User: A proline catches my eye here: it sits in a loop of the target, and several side chains of a small helical binder close in on it. The target is a DNA-binding domain-containing protein from Betaproteobacteria, and the binder is an 87-residue minibinder. The structures are computer models, and the effects on binding are estimates scored from those modelled interfaces; nothing here is measured.
Target sequence: MYAHLASFQRYQLEFTAHIRDPLHQPRPSNVPVKRMAVYKEIVFNNLFESISACFPVAQKVLGKRAWLNLTRGFLREHSANTPIFREIPEEFLAYLNTQANLPLYLSSLCHYEWVELFVASMDTTSVELGMHIREINTANDLLEFQPAFTASLQILNYDYAVQKISPRHKPKEKVSTQLLIYRDVDFAVKFVELNPVTYRLIELLQQQSTTGLQALSKIADELAHPQPEIIIQFGLTILQDLKTQGIITGVIMN
Starting binder: MDKKDVERILEKLKEAGLTSNTPGRPLNLPEIIMSVLIMLALGRNPEKLKKKIMKEKNLTEEEFEKVYQAIEEVVDEKLKEKEEEKQ

Folding the sequences together gives this model.
Amino acid sequence: MYAHLASFQRYQLEFTAHIRDPLHQPRPSNVPVKRMAVYKEIVFNNLFESISACFPVAQKVLGKRAWLNLTRGFLREHSANTPIFREIPEEFLAYLNTQANLPLYLSSLCHYEWVELFVASMDTTSVELGMHIREINTANDLLEFQPAFTASLQILNYDYAVQKISPRHKPKEKVSTQLLIYRDVDFAVKFVELNPVTYRLIELLQQQSTTGLQALSKIADELAHPQPEIIIQFGLTILQDLKTQGIITGVIMN
Amino acid sequence: MDKKDVERILEKLKEAGLTSNTPGRPLNLPEIIMSVLIMLALGRNPEKLKKKIMKEKNLTEEEFEKVYQAIEEVVDEKLKEKEEEKQ
């Protein structure tokens, strides 16, 4: 397999192949069995602990034995795109999406646990500098202009109520679940459950050059409501609540 | 293994003159150690991954080699400990 490579490069490839799959890949001939065993222990134990720290609920729900086997499979089977430590949990998520015979909710649960880390460490300064945001002076500004969302905002759409999953509460059936996650002004990461109207409103407002009034008028049309002004008044209260929570931070000027 | 392996490797790096507290060039040595260990486990193209670690973590070739040697020294220590436990 490696015969055309320099012997140093071939040694490195044999070493990593054996660490990943010691049952089927040969140990490099010049590494003693006992020394190789120490390497395998150090590498696997540190990888296992790092992944487990990112997914504590998923580990407890799946159970320690199954979680250990899943992590060994990840090490053996996954061709990582990055050696960078902070990026490995996302590689593990990609691996989960290729696996059969796992609880159907497990990938969604792991994504839910990972996204908290992602938002907590997000660098939003570049995005914020590119936005032309003005202060909200009156409630009507939320209708006349396009509300601006915090740069850390992520909209989450799951087939399971992942926020309720625990060792004692494992879902039996799908429940369409919409959440948002953001980092507030105090750098606290928060999850908010969304009802269908609020989810649709945010979805419409993420379209370019869409004012609060345009989005709410569209929702009133979609509902075929006999008094559209009621939908607009109710939607304005939703927008004001999003502002109060720090999810809406201003309005965009075109 | 746990934080004790990383702490042992950090001690070896300090003895070799590589620390986290260089003014103007801070190094996250625990993350660097973990990235090198991951390279040993997940790398199907180890030369490319080494270059990526050096670029992303702002390491010289000499500094990377110090991390690798510190890992080797901890492997040596753990091997001796396991042999003594079985006697």
What does the interface look like before anything changes?

Model: The proline is the target's Pro83. In the model, Ile38 on the binder's helix 2 and Leu49, Lys52 and Ile53 on its helix 3 all rest against it, while the binder's Ser35 hydrogen-bonds to its backbone. Beside it, the binder's Glu31 pairs with the target's Arg86. Further along helix 2, the binder's Leu37 and Leu40 meet a nonpolar patch that includes the target's Phe15, Ile42 and Val43. On the far side, Glu72 and Asp76 of the binder's helix 4 form salt bridges with the target's Arg35. This starting design is the first baseline.

User: The first round makes two replacements together, L37S/R44K. Leu37 is on helix 2 and Arg44 in the loop after it. How does the pair fare?

Model: L37S/R44K is predicted to be strongly deleterious, so the baseline stays as it is. Leu37 touches the target's Ile42 and Asn46; Ser37 keeps only Asn46. Arg44 sits near the target's Arg20, a like charge, and hydrogen-bonds to the target's Ser79. Lys44 keeps that bond and also lies against Arg20. The binder's Leu42 loses its backbone hydrogen bond to Arg20. A likely factor is that small, polar serine covers less of the nonpolar surface, but the round cannot separate the two replacements.

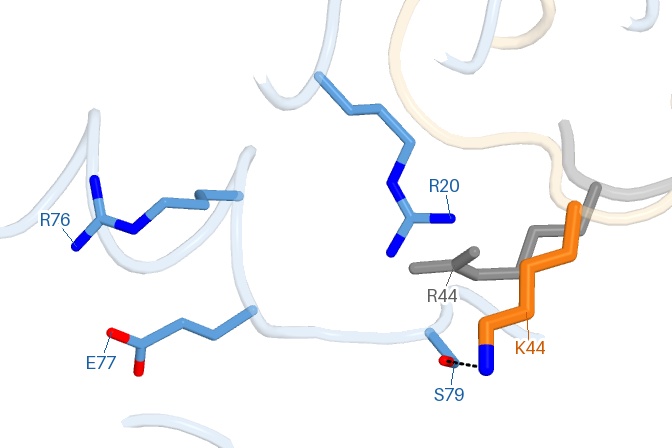
Close-up of R44K, with the old side chain in gray, the new one in orange and the target's Arg20, Arg76, Glu77 and Ser79 in blue. Each close-up shows one of several predicted models, with close polar atoms joined by dashes; the description keeps to bonds found in a majority of the models.

User: Next come M1Y/E56Y, one at the start of the chain and one on helix 3. What do two tyrosines do?

Model: Predicted binding is reduced by M1Y/E56Y, and neither is kept. Residue 1 has no steady contact with the target before or after. At position 56, glutamate and tyrosine both lie against the target's Ile84, so the direct contacts explain little. The one recorded loss is elsewhere: the binder's Ser35 no longer hydrogen-bonds to the backbone of the target's Phe85. That may contribute, but the cause remains open, as does the share of each replacement.

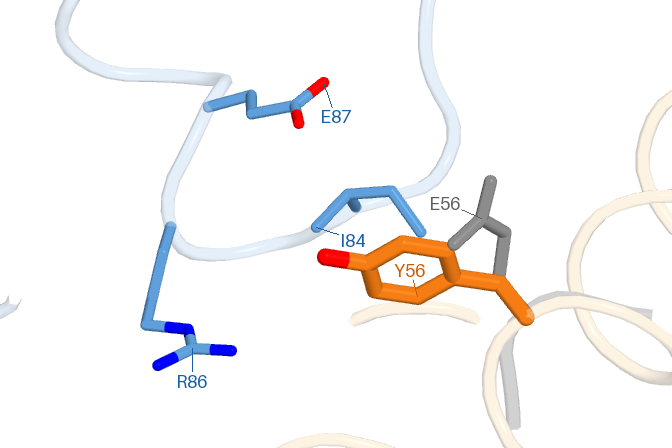
Close-up of E56Y beside the target's Ile84, Arg86 and Glu87.

User: What about E31K, a single replacement on helix 2, facing the target's Arg86?

Model: E31K is predicted to diminish binding, and the baseline is unchanged. Glu31 lies against the target's Phe85 and Arg86 and forms a salt bridge with Arg86. Lys31 keeps only a slight touch on Phe85. The binder also loses Ser35's hydrogen bond to the backbone of Phe85 and Pro46's contact with the target's Leu13. The probable reason is charge: lysine cannot form a salt bridge with arginine, and the two repel.

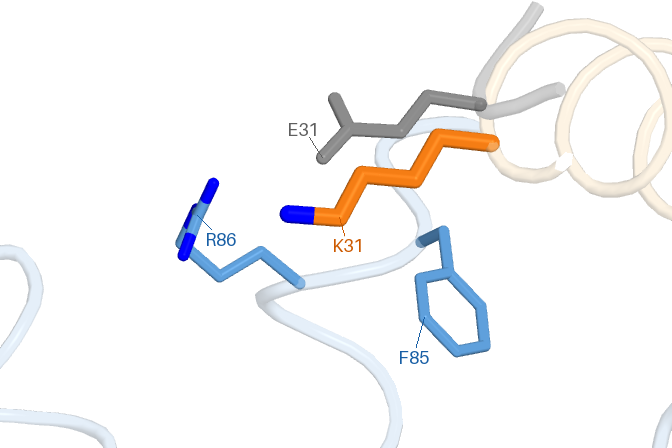
Close-up of E31K with the target's Phe85 and Arg86.

User: Now L49D, on helix 3, where the leucine rests against Pro83. Does an acidic side chain work there?

Model: L49D is predicted to be roughly neutral, and it is not carried forward. Asp49 still touches the target's Pro83, as Leu49 does, which may be why so little changes. Elsewhere, the binder's Arg44 loses its hydrogen bond to the target's Ser79. The prediction therefore gives no sign that this position depends on a nonpolar side chain.

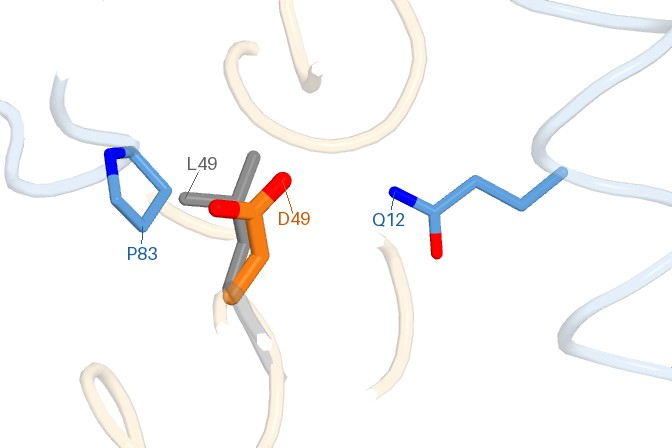
Close-up of L49D with the target's Gln12 and Pro83.

User: The following round pairs S35Y on helix 2 with V75F on helix 4. Both put an aromatic ring where something smaller stood. What happens?

Model: S35Y/V75F is predicted to be highly deleterious, and the baseline holds. Ser35 hydrogen-bonds to the backbone of the target's Pro83 and Phe85, and Val75 nestles among the target's Arg35, Val38 and Tyr39. With both replacements, the model no longer settles on a reliable placement of the binder, so the new contacts cannot be read. Perhaps the larger side chains do not fit these close-packed spots, but nothing here shows which one matters more.

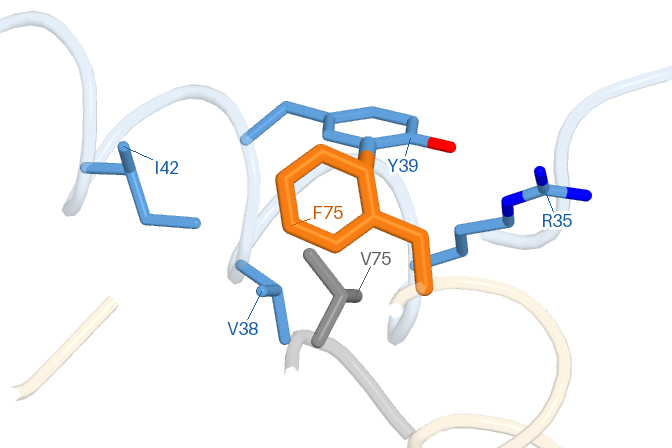
Close-up of V75F with the target's Arg35, Val38, Tyr39 and Ile42.

User: Back to the loop after helix 2: R44Q, made alone. What does a neutral side chain do beside the target's Arg20?

Model: R44Q is predicted to be beneficial, and it becomes part of the baseline. Arg44 sits near the target's Arg20 while hydrogen-bonding to the target's Ser79. Gln44 keeps the hydrogen bond without the positive charge. Relief from that repulsion is the likeliest reason. Lysine, tried here earlier alongside L37S, keeps the charge, although that round does not isolate its effect.

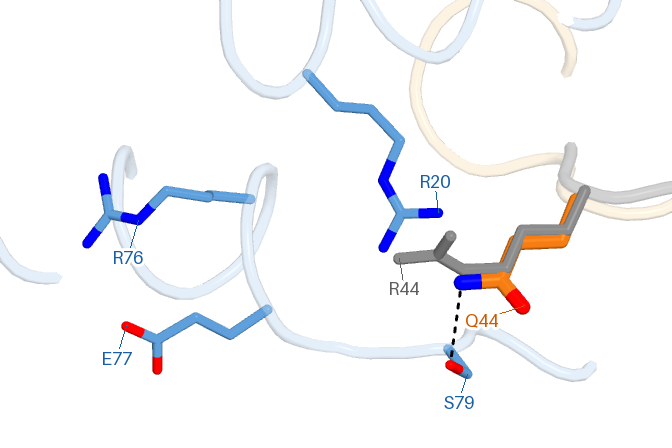
Close-up of R44Q with the target's Arg20, Arg76, Glu77 and Ser79.

User: With R44Q in the baseline, the next replacement is E72K on helix 4, opposite the target's Arg35. How does it do?

Model: Predicted binding is sharply reduced by E72K, so it is dropped. Glu72 forms a salt bridge with the target's Arg35, hydrogen-bonds to the target's Tyr39 and touches its Leu5. Lys72 just grazes Arg35. The whole binder shifts in the model, and Leu40 loses the target's Val43, Lys82 the target's Val38, and Ser35 its bond to the backbone of Phe85. Reversing the charge opposite an arginine plausibly drives this, as it may at position 31.

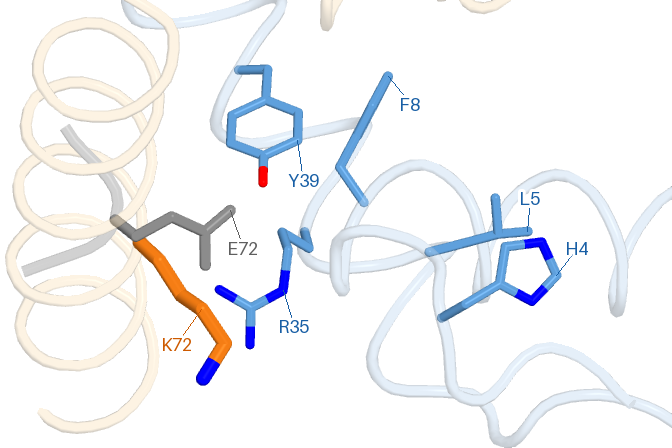
Close-up of E72K with the target's His4, Leu5, Phe8, Arg35 and Tyr39.

User: And L40Q, in the middle of the nonpolar patch on helix 2?

Model: L40Q is predicted to be strongly deleterious, and the baseline keeps its leucine. Leu40 packs against the target's Phe8 and Val43. Gln40 instead touches the target's Phe15, and its backbone hydrogen-bonds to the target's Thr16. The binder's Tyr68 also loses its contact with Phe8. The new hydrogen bond does not rescue the prediction, presumably because a polar side chain suits this greasy surface poorly.

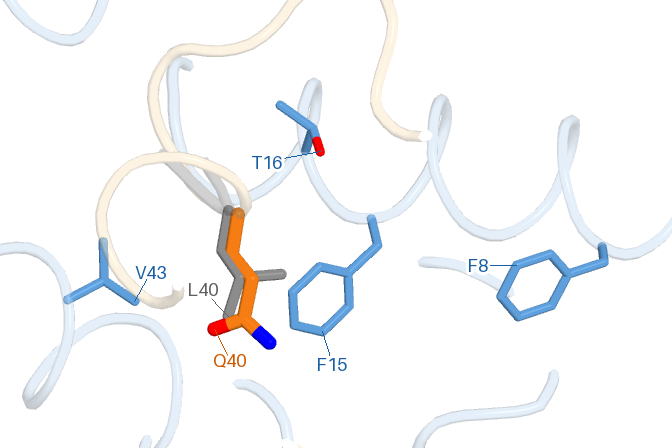
Close-up of L40Q with the target's Phe8, Phe15, Thr16 and Val43.

User: E47R is on helix 3, where the glutamate has no steady contact with the target. Does an arginine find something to hold?

Model: It does find a partner, yet E47R is predicted to diminish binding and is not kept. Arg47 reaches the target's Gln9, and the binder's Lys57 gains the target's Ile84. Meanwhile, the binder's Leu40 loses the target's Phe8 and Val43, and Tyr68 loses Phe8. Those nonpolar losses may outweigh the gains, but why a change at position 47 should cause them is not clear from the contacts.

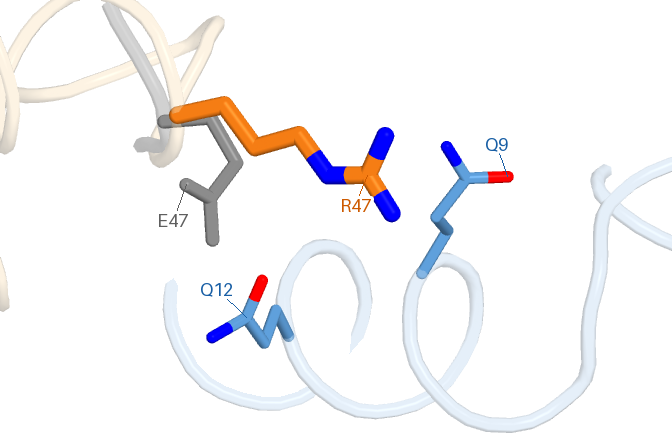
Close-up of E47R with the target's Gln9 and Gln12.

User: L18M swaps one nonpolar side chain for another, in a loop away from the target. Does it matter?

Model: L18M is predicted to boost binding, and it joins R44Q in the baseline. Neither Leu18 nor Met18 has a steady contact with the target. Elsewhere, the backbone of the binder's Met34 gains a hydrogen bond to the target's Asn46, while Leu40 and Tyr68 lose the target's Phe8 and Leu42 loses its Ala80. These mixed changes do not explain the gain, and any effect of position 18 must be indirect.

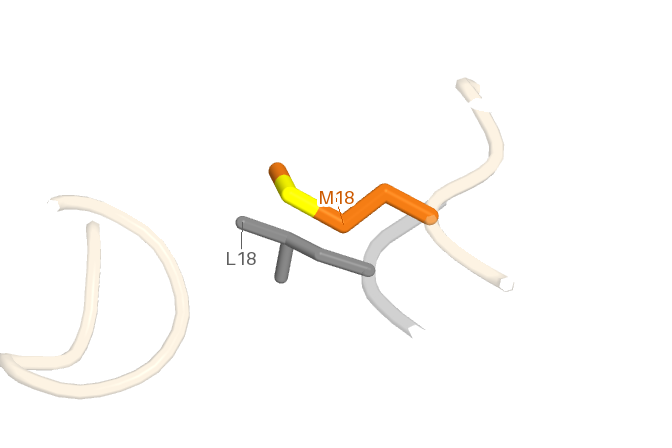
Close-up of L18M, with no target residue close enough to be drawn.

User: The next round changes two neighbors where helix 2 ends, A41Q/L42I. What is the result?

Model: Predicted binding falls steeply with A41Q/L42I, and the baseline is unchanged. Ala41 lightly touches the target's Thr16, Ile19, Arg20, Val43 and Leu75; Gln41 lies against the target's Lys40 and Val43. Leu42 rests on Pro83, whereas Ile42 has no steady contact. The binder shifts, and both Leu37's contact with the target's Asn46 and Met34's backbone bond to it disappear. The longer glutamine may be too big for the space alanine occupies, but this pair leaves the blame undivided.

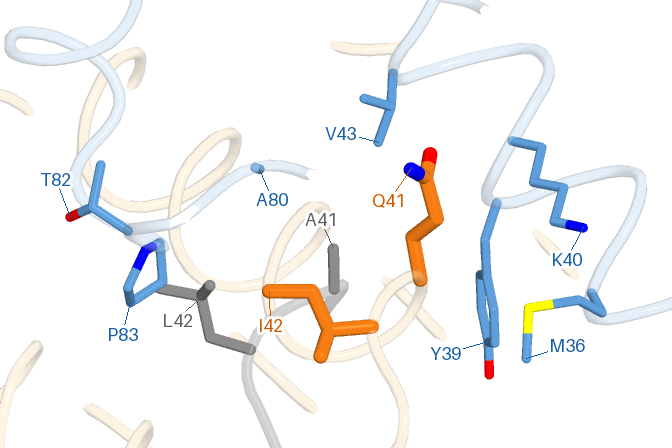
Close-up of A41Q and L42I with the target's Met36, Tyr39, Lys40, Val43, Ala80, Thr82 and Pro83.

User: Then A41V tests position 41 by itself, with a side chain only modestly larger than alanine. Is that tolerated?

Model: A41V alone is predicted to be severely deleterious, so Ala41 stays. Val41 moves against the target's Tyr39 and Lys40, and the binder shifts again. Leu37 and Met34 lose their contacts with the target's Asn46, and Leu40 loses Phe15. Since valine is nonpolar, polarity cannot be the problem here; size is the likelier one. This also makes A41Q a plausible contributor to the previous result, without clearing L42I.

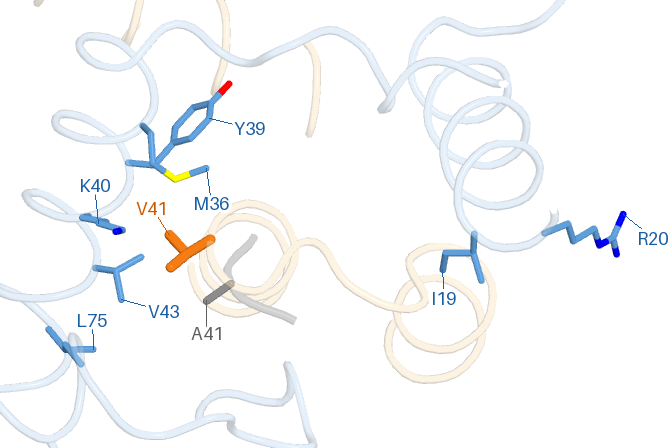
Close-up of A41V with the target's Ile19, Arg20, Met36, Tyr39, Lys40, Val43 and Leu75.

User: M34I/Y68L comes next, one replacement on helix 2 and one on helix 4. What do they do together?

Model: Together, M34I/Y68L is predicted to be beneficial, and both enter the baseline beside R44Q and L18M. Ile34 keeps everything Met34 has: contact with the target's Asn46 and Phe85, and a backbone hydrogen bond to Asn46. Residue 68 has no steady contact before or after. The binder's Glu72 gains contact with the target's Tyr39, which may help, but the contacts do not account for the gain or show which replacement earns it.

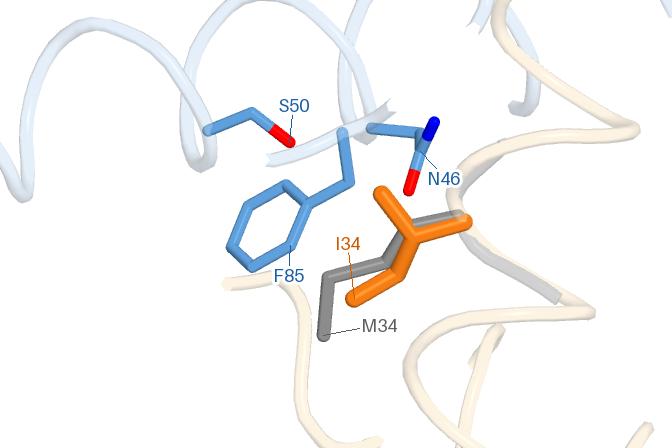
Close-up of M34I with the target's Asn46, Ser50 and Phe85.

User: What about P46W, at the start of helix 3, which puts a large aromatic ring near the target's Gln12?

Model: P46W is predicted to be strongly deleterious, and the baseline keeps Pro46. Pro46 touches the target's Gln12 and Leu13. Trp46 reaches the target's Tyr11, Gln12 and Phe15, and hydrogen-bonds to Gln12 and Thr16. However, Ile34 loses its backbone bond to the target's Asn46, Leu40 loses Val43, and Leu42 loses Pro83. The bulky ring probably gains its own contacts at its neighbors' expense.

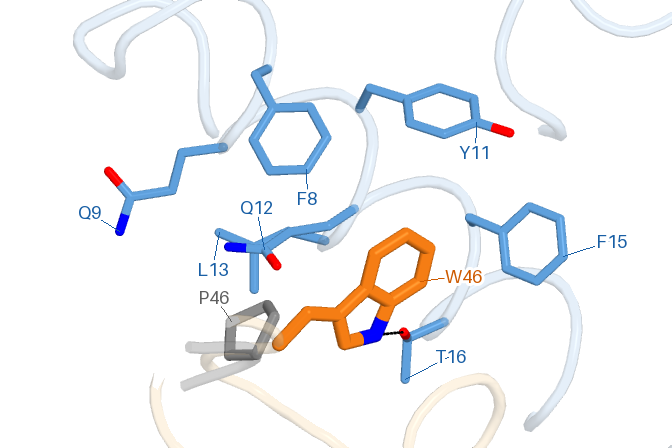
Close-up of P46W with the target's Phe8, Gln9, Tyr11, Gln12, Leu13, Phe15 and Thr16.

User: Which design ends up best, and what does this target want from a binder?

Model: The best is the baseline carrying R44Q, L18M and M34I/Y68L, with predicted binding far better than the start.
Final binder: MDKKDVERILEKLKEAGMTSNTPGRPLNLPEIIISVLIMLALGQNPEKLKKKIMKEKNLTEEEFEKVLQAIEEVVDEKLKEKEEEKQ

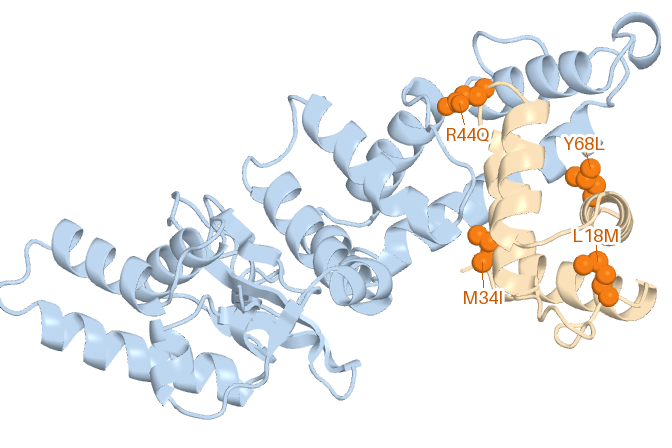
The whole final complex, with the target in pale blue, the binder in pale orange and the side chains that differ from the start as orange spheres.

The predictions favor acidic side chains facing the target's arginines: Glu31 toward Arg86, and Glu72, with Asp76 beside it, toward Arg35. Lysine is predicted to hurt at both 31 and 72. Position 40 calls for a nonpolar side chain against the target's Phe15 and Val43. Leu37 probably does similar work near Ile42, though its serine variant is tested only alongside R44K. Position 41 needs to stay small, and Pro46 is better left alone than traded for tryptophan. Ser35 and Val75 look like poor places for large aromatics, but they are tested only as a pair.

At position 44, a neutral side chain that can hydrogen-bond suits the ground near Arg20; in the final model, Gln44 bonds to the target's Asn81 and to the backbone of Ala80. Around Pro83, Ile38, Lys52 and Ile53 supply contact but go untested, while position 49 seems tolerant. The gains with L18M and M34I/Y68L are real only as predictions, and their cause is unresolved. The broader caution is that a new contact is worth little, by these predictions, if it disturbs the helix 2 contacts around it.